# Nanobody substitutions at the RusA interface

The target is crossover junction endodeoxyribonuclease RusA: MVKIILDAEIPLSPPSVNTYWRANGNRRFITPKGVKFKKDMGYWVKPVMSDKRLKCELTLHFATKRKADIDNFTKAIFDSLVQNGLCVDDEQFDELHIKRGEVIKGGLIKIRVIEI

The starting binder is a nanobody, numbered sequentially: EVQVVESGGGLVQPGGSLRLSCAASGFSSGYVIETLAWYRQAPGNQHERVAIINYNGNTNYRDSVKGRFTISRDNAKNTGYLQMNSLKSEDTAVYYCATRIKSRYTDSPGKDYWGQGTQVTVSS

The predicted pose of the binder on its target:
């Protein structure tokens, strides 16, 4: 039997890699926008602390028709899942299924995380 | 150099209690313990995770210790604890503290550090 530990339509726009962190010398710093995104995800993420292998199904609904590479947003999403305690380590994800959805004002993250 | 040191192990009778401590040091204030876990290993067995706690206080427990063991942490002291109540002979093992230490401000991956272990023996 499949165990679903997150199944949500989250009305947030994830930051891209270009807005998630900022370089300073040899180090990358998480921007205020990145910090806020991870905190806001906490309202939707139960702190299950799963240690099982995971599958993630992800549909990204961008807020505008602006050009965006869908793989540029997975880092912020996985970091937010770990930080909010859905799972212990993002290394637990064995499968990622990601697709682009239609534009939705304000953005939307449709996400399912399944223990496998 | 990062150090992780367990203490609080010992010999106790069945039904007794012990409190383990795990102190982490040797890293600057720009780093935090992202997760802290207790593992145990009895002779001839593989390591098994007993309990884990993240920076925000969220926990998960091995089924065999739920209701008897409580993991906690003091972020200001970089210290974690395992309160072990209603101890059974099958709880006899070396207990290891494992920490993942990560910069609070950067995207760098965390690094794992393990202590040397502390012996817990439950025997009449």
């Amino acid at each position: 039997m499949v165990k679903i530990i997150l199944d949500a339509e989250i009305p947030l726009s994830p930051p891209s890699v270009n807005t998630y962190w900022r370089a300073n010398g040899n180090r990358r710093f998480i921007t205020p926008k990145g910090v806020k995104f991870k905190k806001d995800m906490g309202y939707w993420v139960k702190p299950v602390m799963s240690d099982k292998r995971l599958k993630c199904e992800l549909t990204l609904h961008f807020a505008t028709k602006r050009k965006a590479d869908i793989d540029n947003f997975t880092k912020a999403i996985f970091d937010s899942l770990v930080q909010n305690g859905l799972c212990v380590d993002d290394e637990q994800f064995d499968e990622l299924h990601i697709k682009r959805g239609e534009v939705i004002k304000g953005g939307l993250i449709k996400i399912r995380v399944i223990e496998i | 150099e990062v150090q992780v040191v367990e203490s609080g192990g010992g010999l106790v009778q069945p039904g007794g209690s012990l409190r383990l401590s795990c102190a982490a040091s040797g890293f600057s204030s720009g780093y935090v313990i992202e997760t802290l876990a207790w593992y145990r290993q009895a002779p001839g067995n593989q390591h098994e995770r007993v309990a884990i706690i993240n920076y925000n206080g969220n926990t998960n427990y091995r089924d065999s210790v739920k209701g008897r063991f409580t993991i906690s942490r003091d972020n200001a002291k970089n210290t974690g604890y395992l309160q072990m109540n209603s101890l059974k002979s099958e709880d006899t093992a070396v207990y290891y503290c494992a920490t993942r230490i990560k910069s609070r401000y950067t995207d760098s991956p965390g690094k794992d550090y393990w202590g040397q272990g502390t012996q817990v023996t439950v025997s009449s």

Every structure and binding outcome here comes from computation rather than experiment.

## CDR2 and CDR3 around target M49 and F29

The first candidate is I52→Y/Y105→I. Binder I52, in CDR2, rests against target M49 and V88, while binder Y105, in CDR3, lies on target F29 and shares a backbone hydrogen bond with I30. In summary, the pair is a predicted setback. No reliable binding pose emerges, and neither substitution can be blamed alone. The start remains the current lead, which only an improvement replaces.

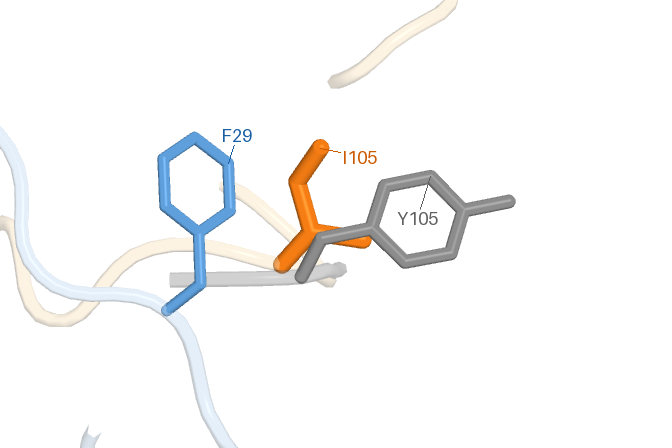
Y105→I beside target F29, with the old side chain gray, the new one orange and the target blue. Dashes in these pictures mark polar contacts in a single prediction; the text counts only contacts that most of the models share.

Next, Y105→M replaces only the ring lying on target F29. With this substitution, predicted binding stays about level. Methionine only grazes target F29 and I30, so the ring seems dispensable in this background, though the current lead keeps it.

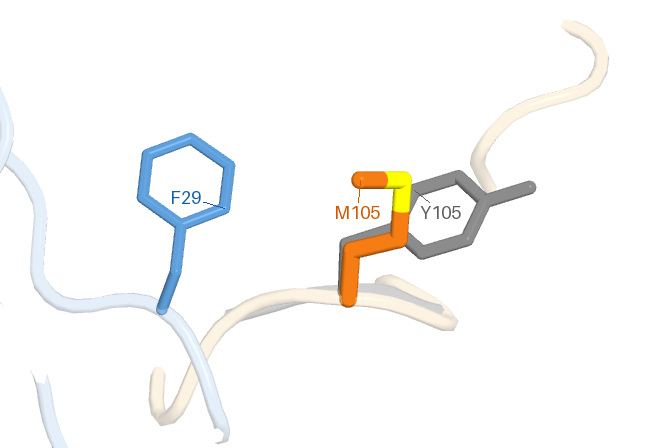
Y105→M beside target F29.

N54→T/Y105→M repeats that substitution and also replaces a CDR2 asparagine resting on target M49. Binding-wise, this candidate is predicted to be impaired, and its placement is uncertain. Since methionine alone is neutral, threonine is the likely cause.

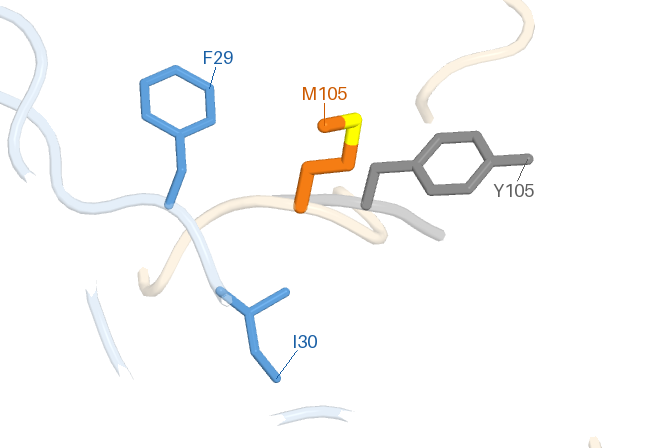
Y105→M with target F29 and I30.

N54→Y changes only that neighbor of target M49. The modeling suggests that it loosens binding relative to the current lead. There is no dependable pose to inspect, but with both small threonine and large tyrosine faring badly, asparagine's shape or amide group may matter.

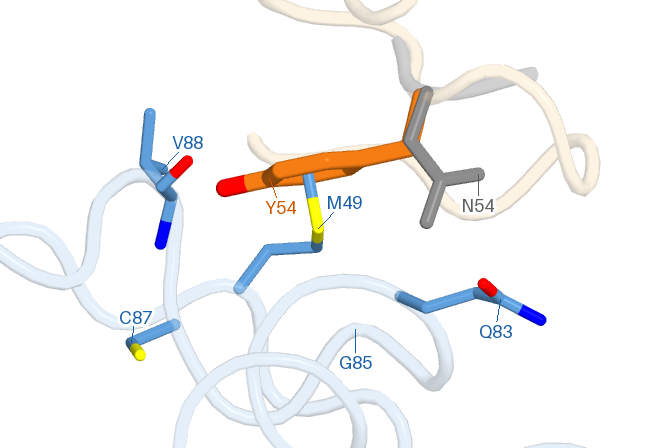
N54→Y laid onto the earlier pose, near target M49, Q83 and V88.

I52→F puts a ring where isoleucine meets target M49 and V88. The predicted verdict is a setback, with no settled pose. Phenylalanine is also hydrophobic, so the trouble is plausibly bulk or shape, which would fit the earlier tyrosine too.

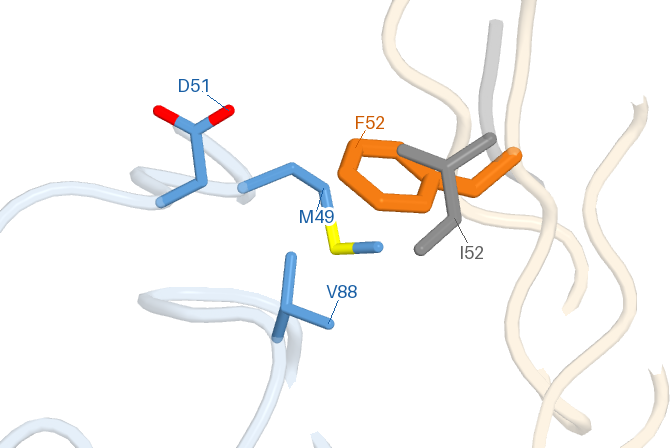
I52→F with target M49, D51 and V88.

N54→L/D107→W alters the contact with target M49 and a CDR3 aspartate that touches target W21 and holds R28 by a salt bridge and a backbone hydrogen bond. If you make both substitutions, predicted binding goes down. The complex is poorly defined, but losing either the amide or the negative charge could contribute.

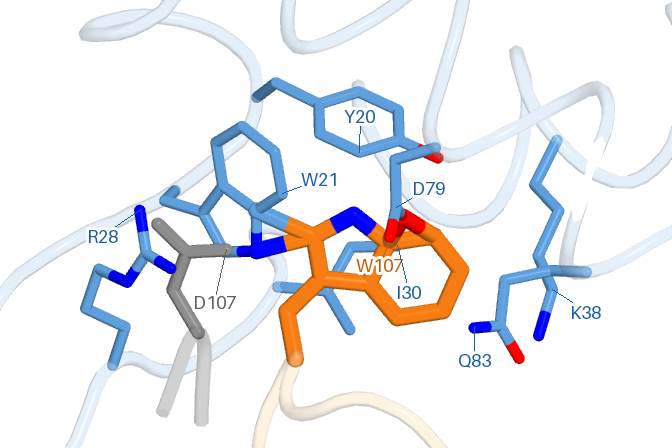
D107→W near target W21, R28 and I30.

N54→H/T106→L replaces the asparagine on target M49 and a CDR3 threonine lying against target R27 and F29. Modeled binding is impaired, and no clear pose forms. The result fits a preference for asparagine at 54, although leucine's share is unknown.

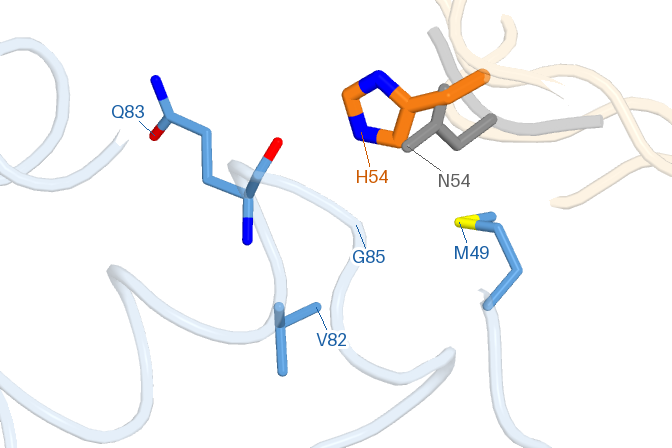
N54→H with target M49, V82, Q83 and G85.

N54→Y/D107→T again changes the binder's contacts with target M49, W21 and R28. The model points to looser binding, without a trustworthy arrangement. Tyrosine at 54 is already unfavorable alone, so this says little about threonine.

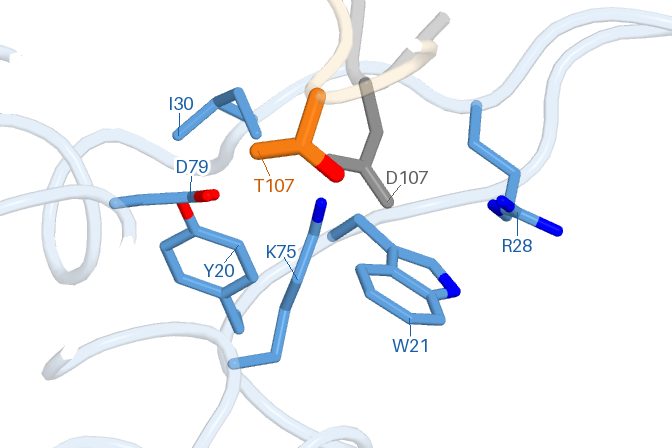
D107→T laid onto the earlier pose, near target W21, R28 and K75.

## The loops facing target D89, R27 and Q83

R100→W/S103→A/Y105→Q lies wholly in CDR3. Binder R100 forms a salt bridge with target D89, S103 has no steady partner, and Y105 covers target F29. Taken together, these are a predicted setback. The pose is unresolved; tryptophan cannot keep the salt bridge, which is one possible cost among the three substitutions.

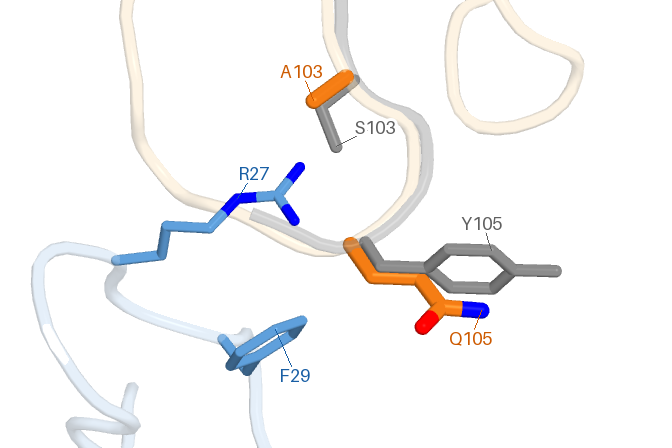
Y105→Q and S103→A laid onto the earlier pose, beside target R27 and F29.

N56→S/S103→E/Y105→L changes the unpartnered serine, the ring on target F29, and a CDR2 asparagine that hydrogen-bonds to the backbone of target Q83. With these substitutions, predicted binding goes up, and this candidate becomes the current lead.

Binder E103 forms a salt bridge with target R27, while S56 only brushes target Q83. Binder L105 keeps the backbone bond to target I30, and N60 gains a hydrogen bond to the backbone of target V48. The new charge pair may outweigh the lost contacts, but no candidate isolates it.

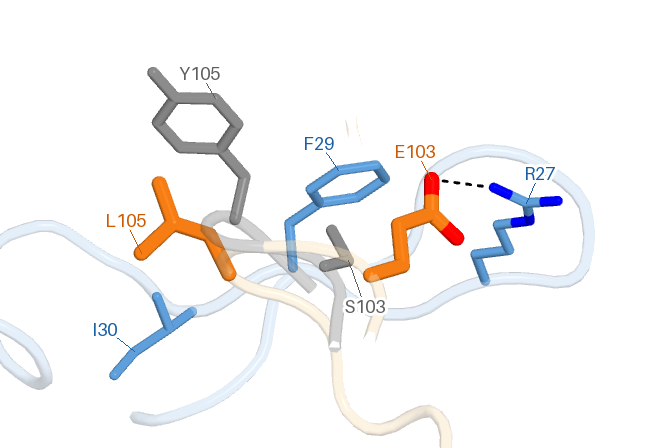
Y105→L and S103→E with target R27, F29 and I30.

K102→R/L105→Y/D107→I builds on that design. Binder K102 has no steady contact, L105 bonds to the backbone of target I30, and D107 touches target W21 and R28, keeping its backbone bond to the latter. In binding terms, the candidate is predicted to be impaired. Without a credible pose, the hydrophobic replacement for aspartate is only a suspect.

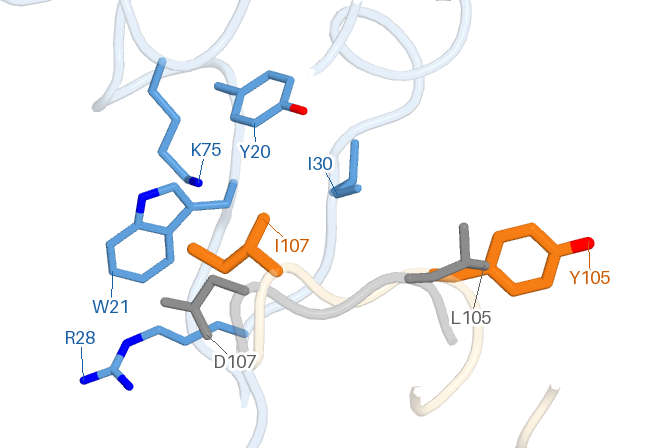
D107→I and L105→Y near target W21, R28, I30 and K75.

N54→H/T106→D replaces residues resting on target M49 and F29, respectively. The modeling suggests far looser binding than the current lead's, and gives no firm placement. Besides the loss of N54, a charge beside a phenylalanine ring could be costly.

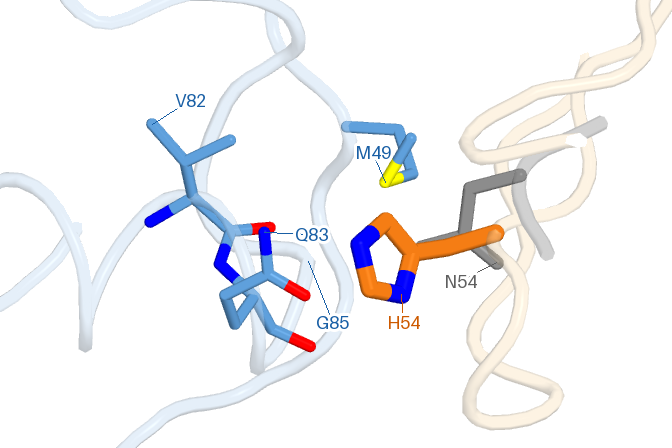
N54→H near target M49, V82, Q83 and G85.

N54→Y now comes alone in this background, where the asparagine still meets target M49. In short, it is a large predicted setback. Again no pose is reliable, and the repeated result suggests that this site accommodates a bulky ring poorly.

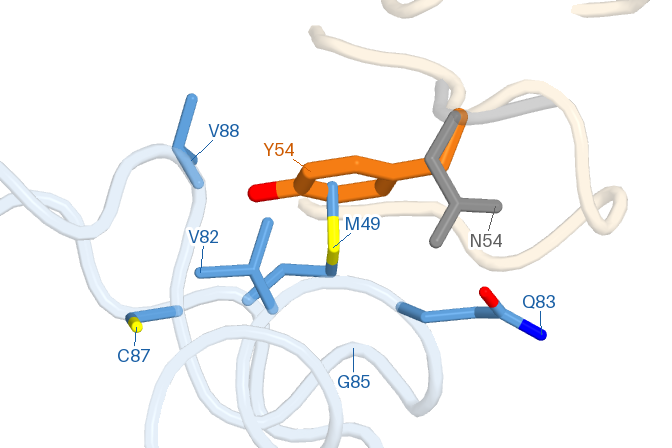
N54→Y laid onto the earlier pose, near target M49, Q83 and G85.

## Around target P47, V88 and F29

N58→R/L105→Y/D107→L changes a CDR2 asparagine lying against target P47 and M49, plus the residues bonded to the backbones of target I30 and R28. Make all three and predicted binding drops. No convincing pose explains why, although every candidate so far that replaces D107 has lost ground.

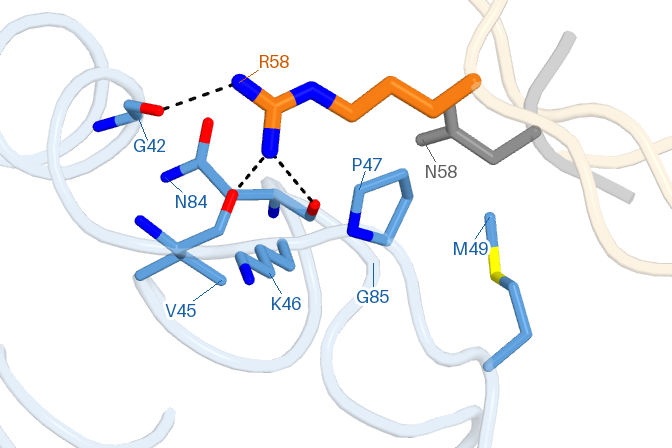
N58→R near target K46, P47, M49 and N84.

E34→N/N58→I replaces a CDR1 glutamate with no steady contact and the same asparagine on target P47 and M49. Predicted binding is greatly improved, making this the current lead.

Binder N34 hydrogen-bonds to the backbone of target V88, and I58 nestles against target P47 and N84. Elsewhere, binder T35 meets target V88, R100 adds a salt bridge to target E91, and N60 trades its bond to the backbone of target V48 for one to P47. Binder R49 and I52 lose their packing against target D51 and V88, respectively.

Isoleucine plausibly suits the nonpolar proline ring, and removing glutamate may ease repulsion from target D89 and E91. The two contributions cannot be separated.

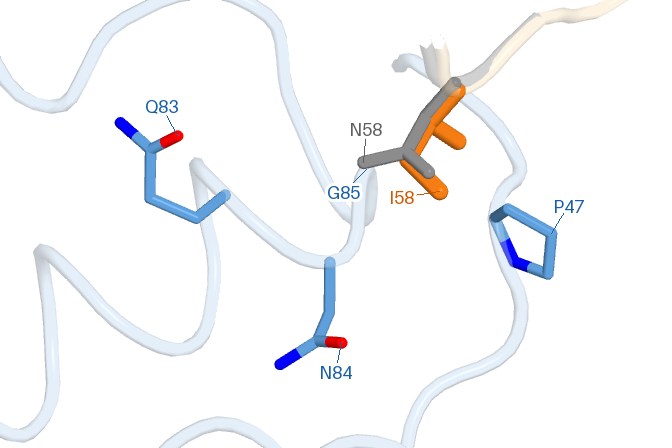
N58→I near target P47 and N84, with the old binder laid onto the new pose.

In T35→Y/T59→L/L105→N, the old CDR1 threonine sits against target V88, while binder T59 and L105 only skim target P47 and R28, respectively. The modeled complex suggests that the trio loosens binding.

Binder Y35 still meets target V88, and L59 and N105 make only glancing contacts. Binder I58 gains target M49 and D107 gains target K75, while N60 loses its packing against target V48. These shifts do not clearly explain the decline.

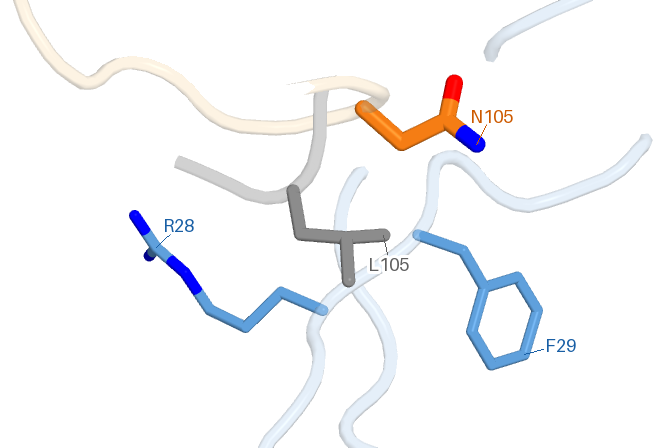
L105→N beside target R28 and F29, with the old binder laid onto the new pose.

L105→Y alone replaces the leucine skimming target R28. The summary here is a predicted improvement, and the current lead takes up the tyrosine. It lies against target R27 and F29 and shares a backbone hydrogen bond with R28. Its broad ring probably covers this target strand better than leucine does, and may steady the backbone pairing. This substitution also appears in two unsuccessful combinations, a reminder that a group's outcome need not describe each member.

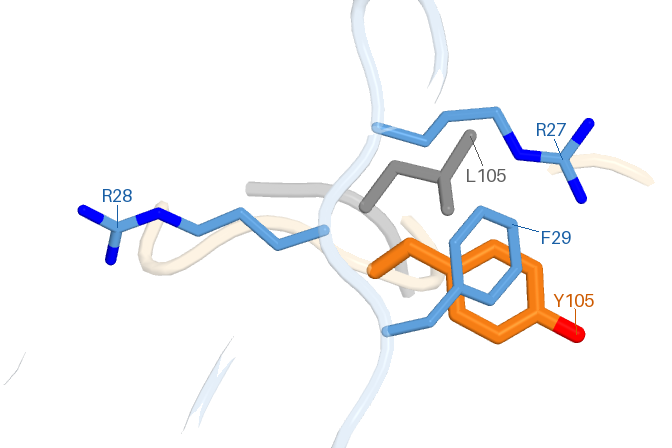
L105→Y beside target R27, R28 and F29, with the old binder laid onto the new pose.

N34→V/N60→D/R100→Y changes a residue in each CDR. Binder N34 now only brushes target V88, N60 bonds to the backbone of target P47 and touches V48 and M49, and R100 pairs with target D89 and E91. With these substitutions, predicted binding falls sharply.

The nanobody adopts a different pose, with V34 on target Q83 and N84, Y100 on target M49, and D60 scarcely reaching target K46. Removing a positive charge while adding a negative one likely suits this partly acidic surface poorly. Aspartate's side chain also cannot donate a hydrogen bond to a backbone carbonyl.

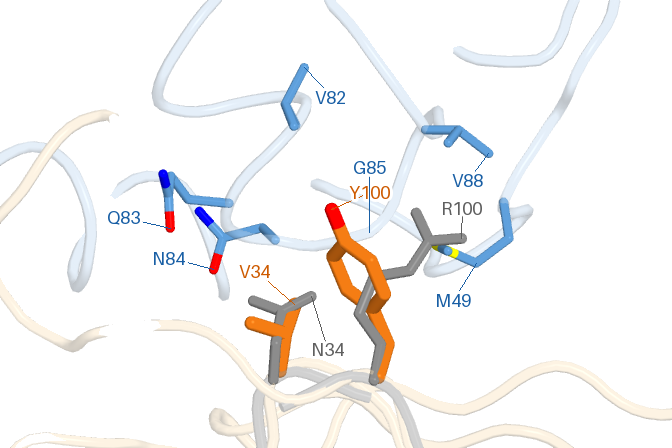
R100→Y and N34→V near target M49, Q83 and N84, with the old binder laid onto the new pose.

## The whole interface

The best design carries E34→N/N56→S/N58→I/S103→E, with the starting tyrosine at 105: EVQVVESGGGLVQPGGSLRLSCAASGFSSGYVINTLAWYRQAPGNQHERVAIINYSGITNYRDSVKGRFTISRDNAKNTGYLQMNSLKSEDTAVYYCATRIKERYTDSPGKDYWGQGTQVTVSS

It is predicted to bind far better than the start, and its interface is modeled with moderate confidence.

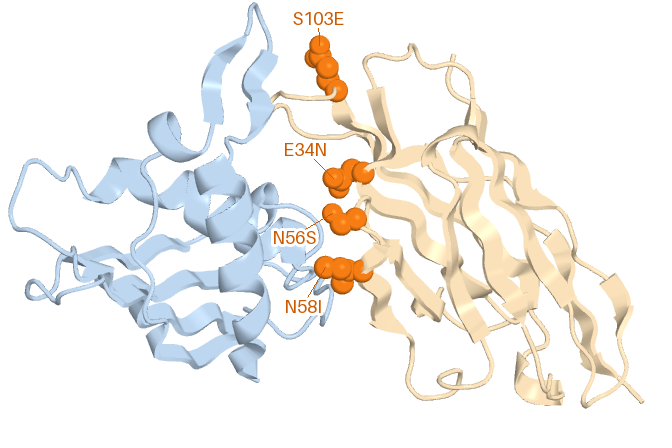
The final complex, with the target pale blue, the binder pale orange and side chains that differ from the start as orange spheres.

In CDR2, the predictions favor branched hydrophobic side chains, with I52 on target M49 and I58 on target P47 and N84. They also favor asparagines at 54 and 60, which in the final model bond to the backbones of target Q83 and P47. In CDR1, T35 rests on target V88 beside a neutral N34.

Charges are complementary: binder R49 pairs with target D51, R100 with target D89 and E91, K102 with target D89, and D107 with target K75. Binder E103 is retained, though its salt bridge is not among the final contacts. Against target R27 and F29, the favored residue is tyrosine at 105.

The predictions argue most directly against replacing N54 or putting a ring at 52. They also discourage removing the charges at 100 and 107 or adding one at 60, although that evidence comes only from combined substitutions.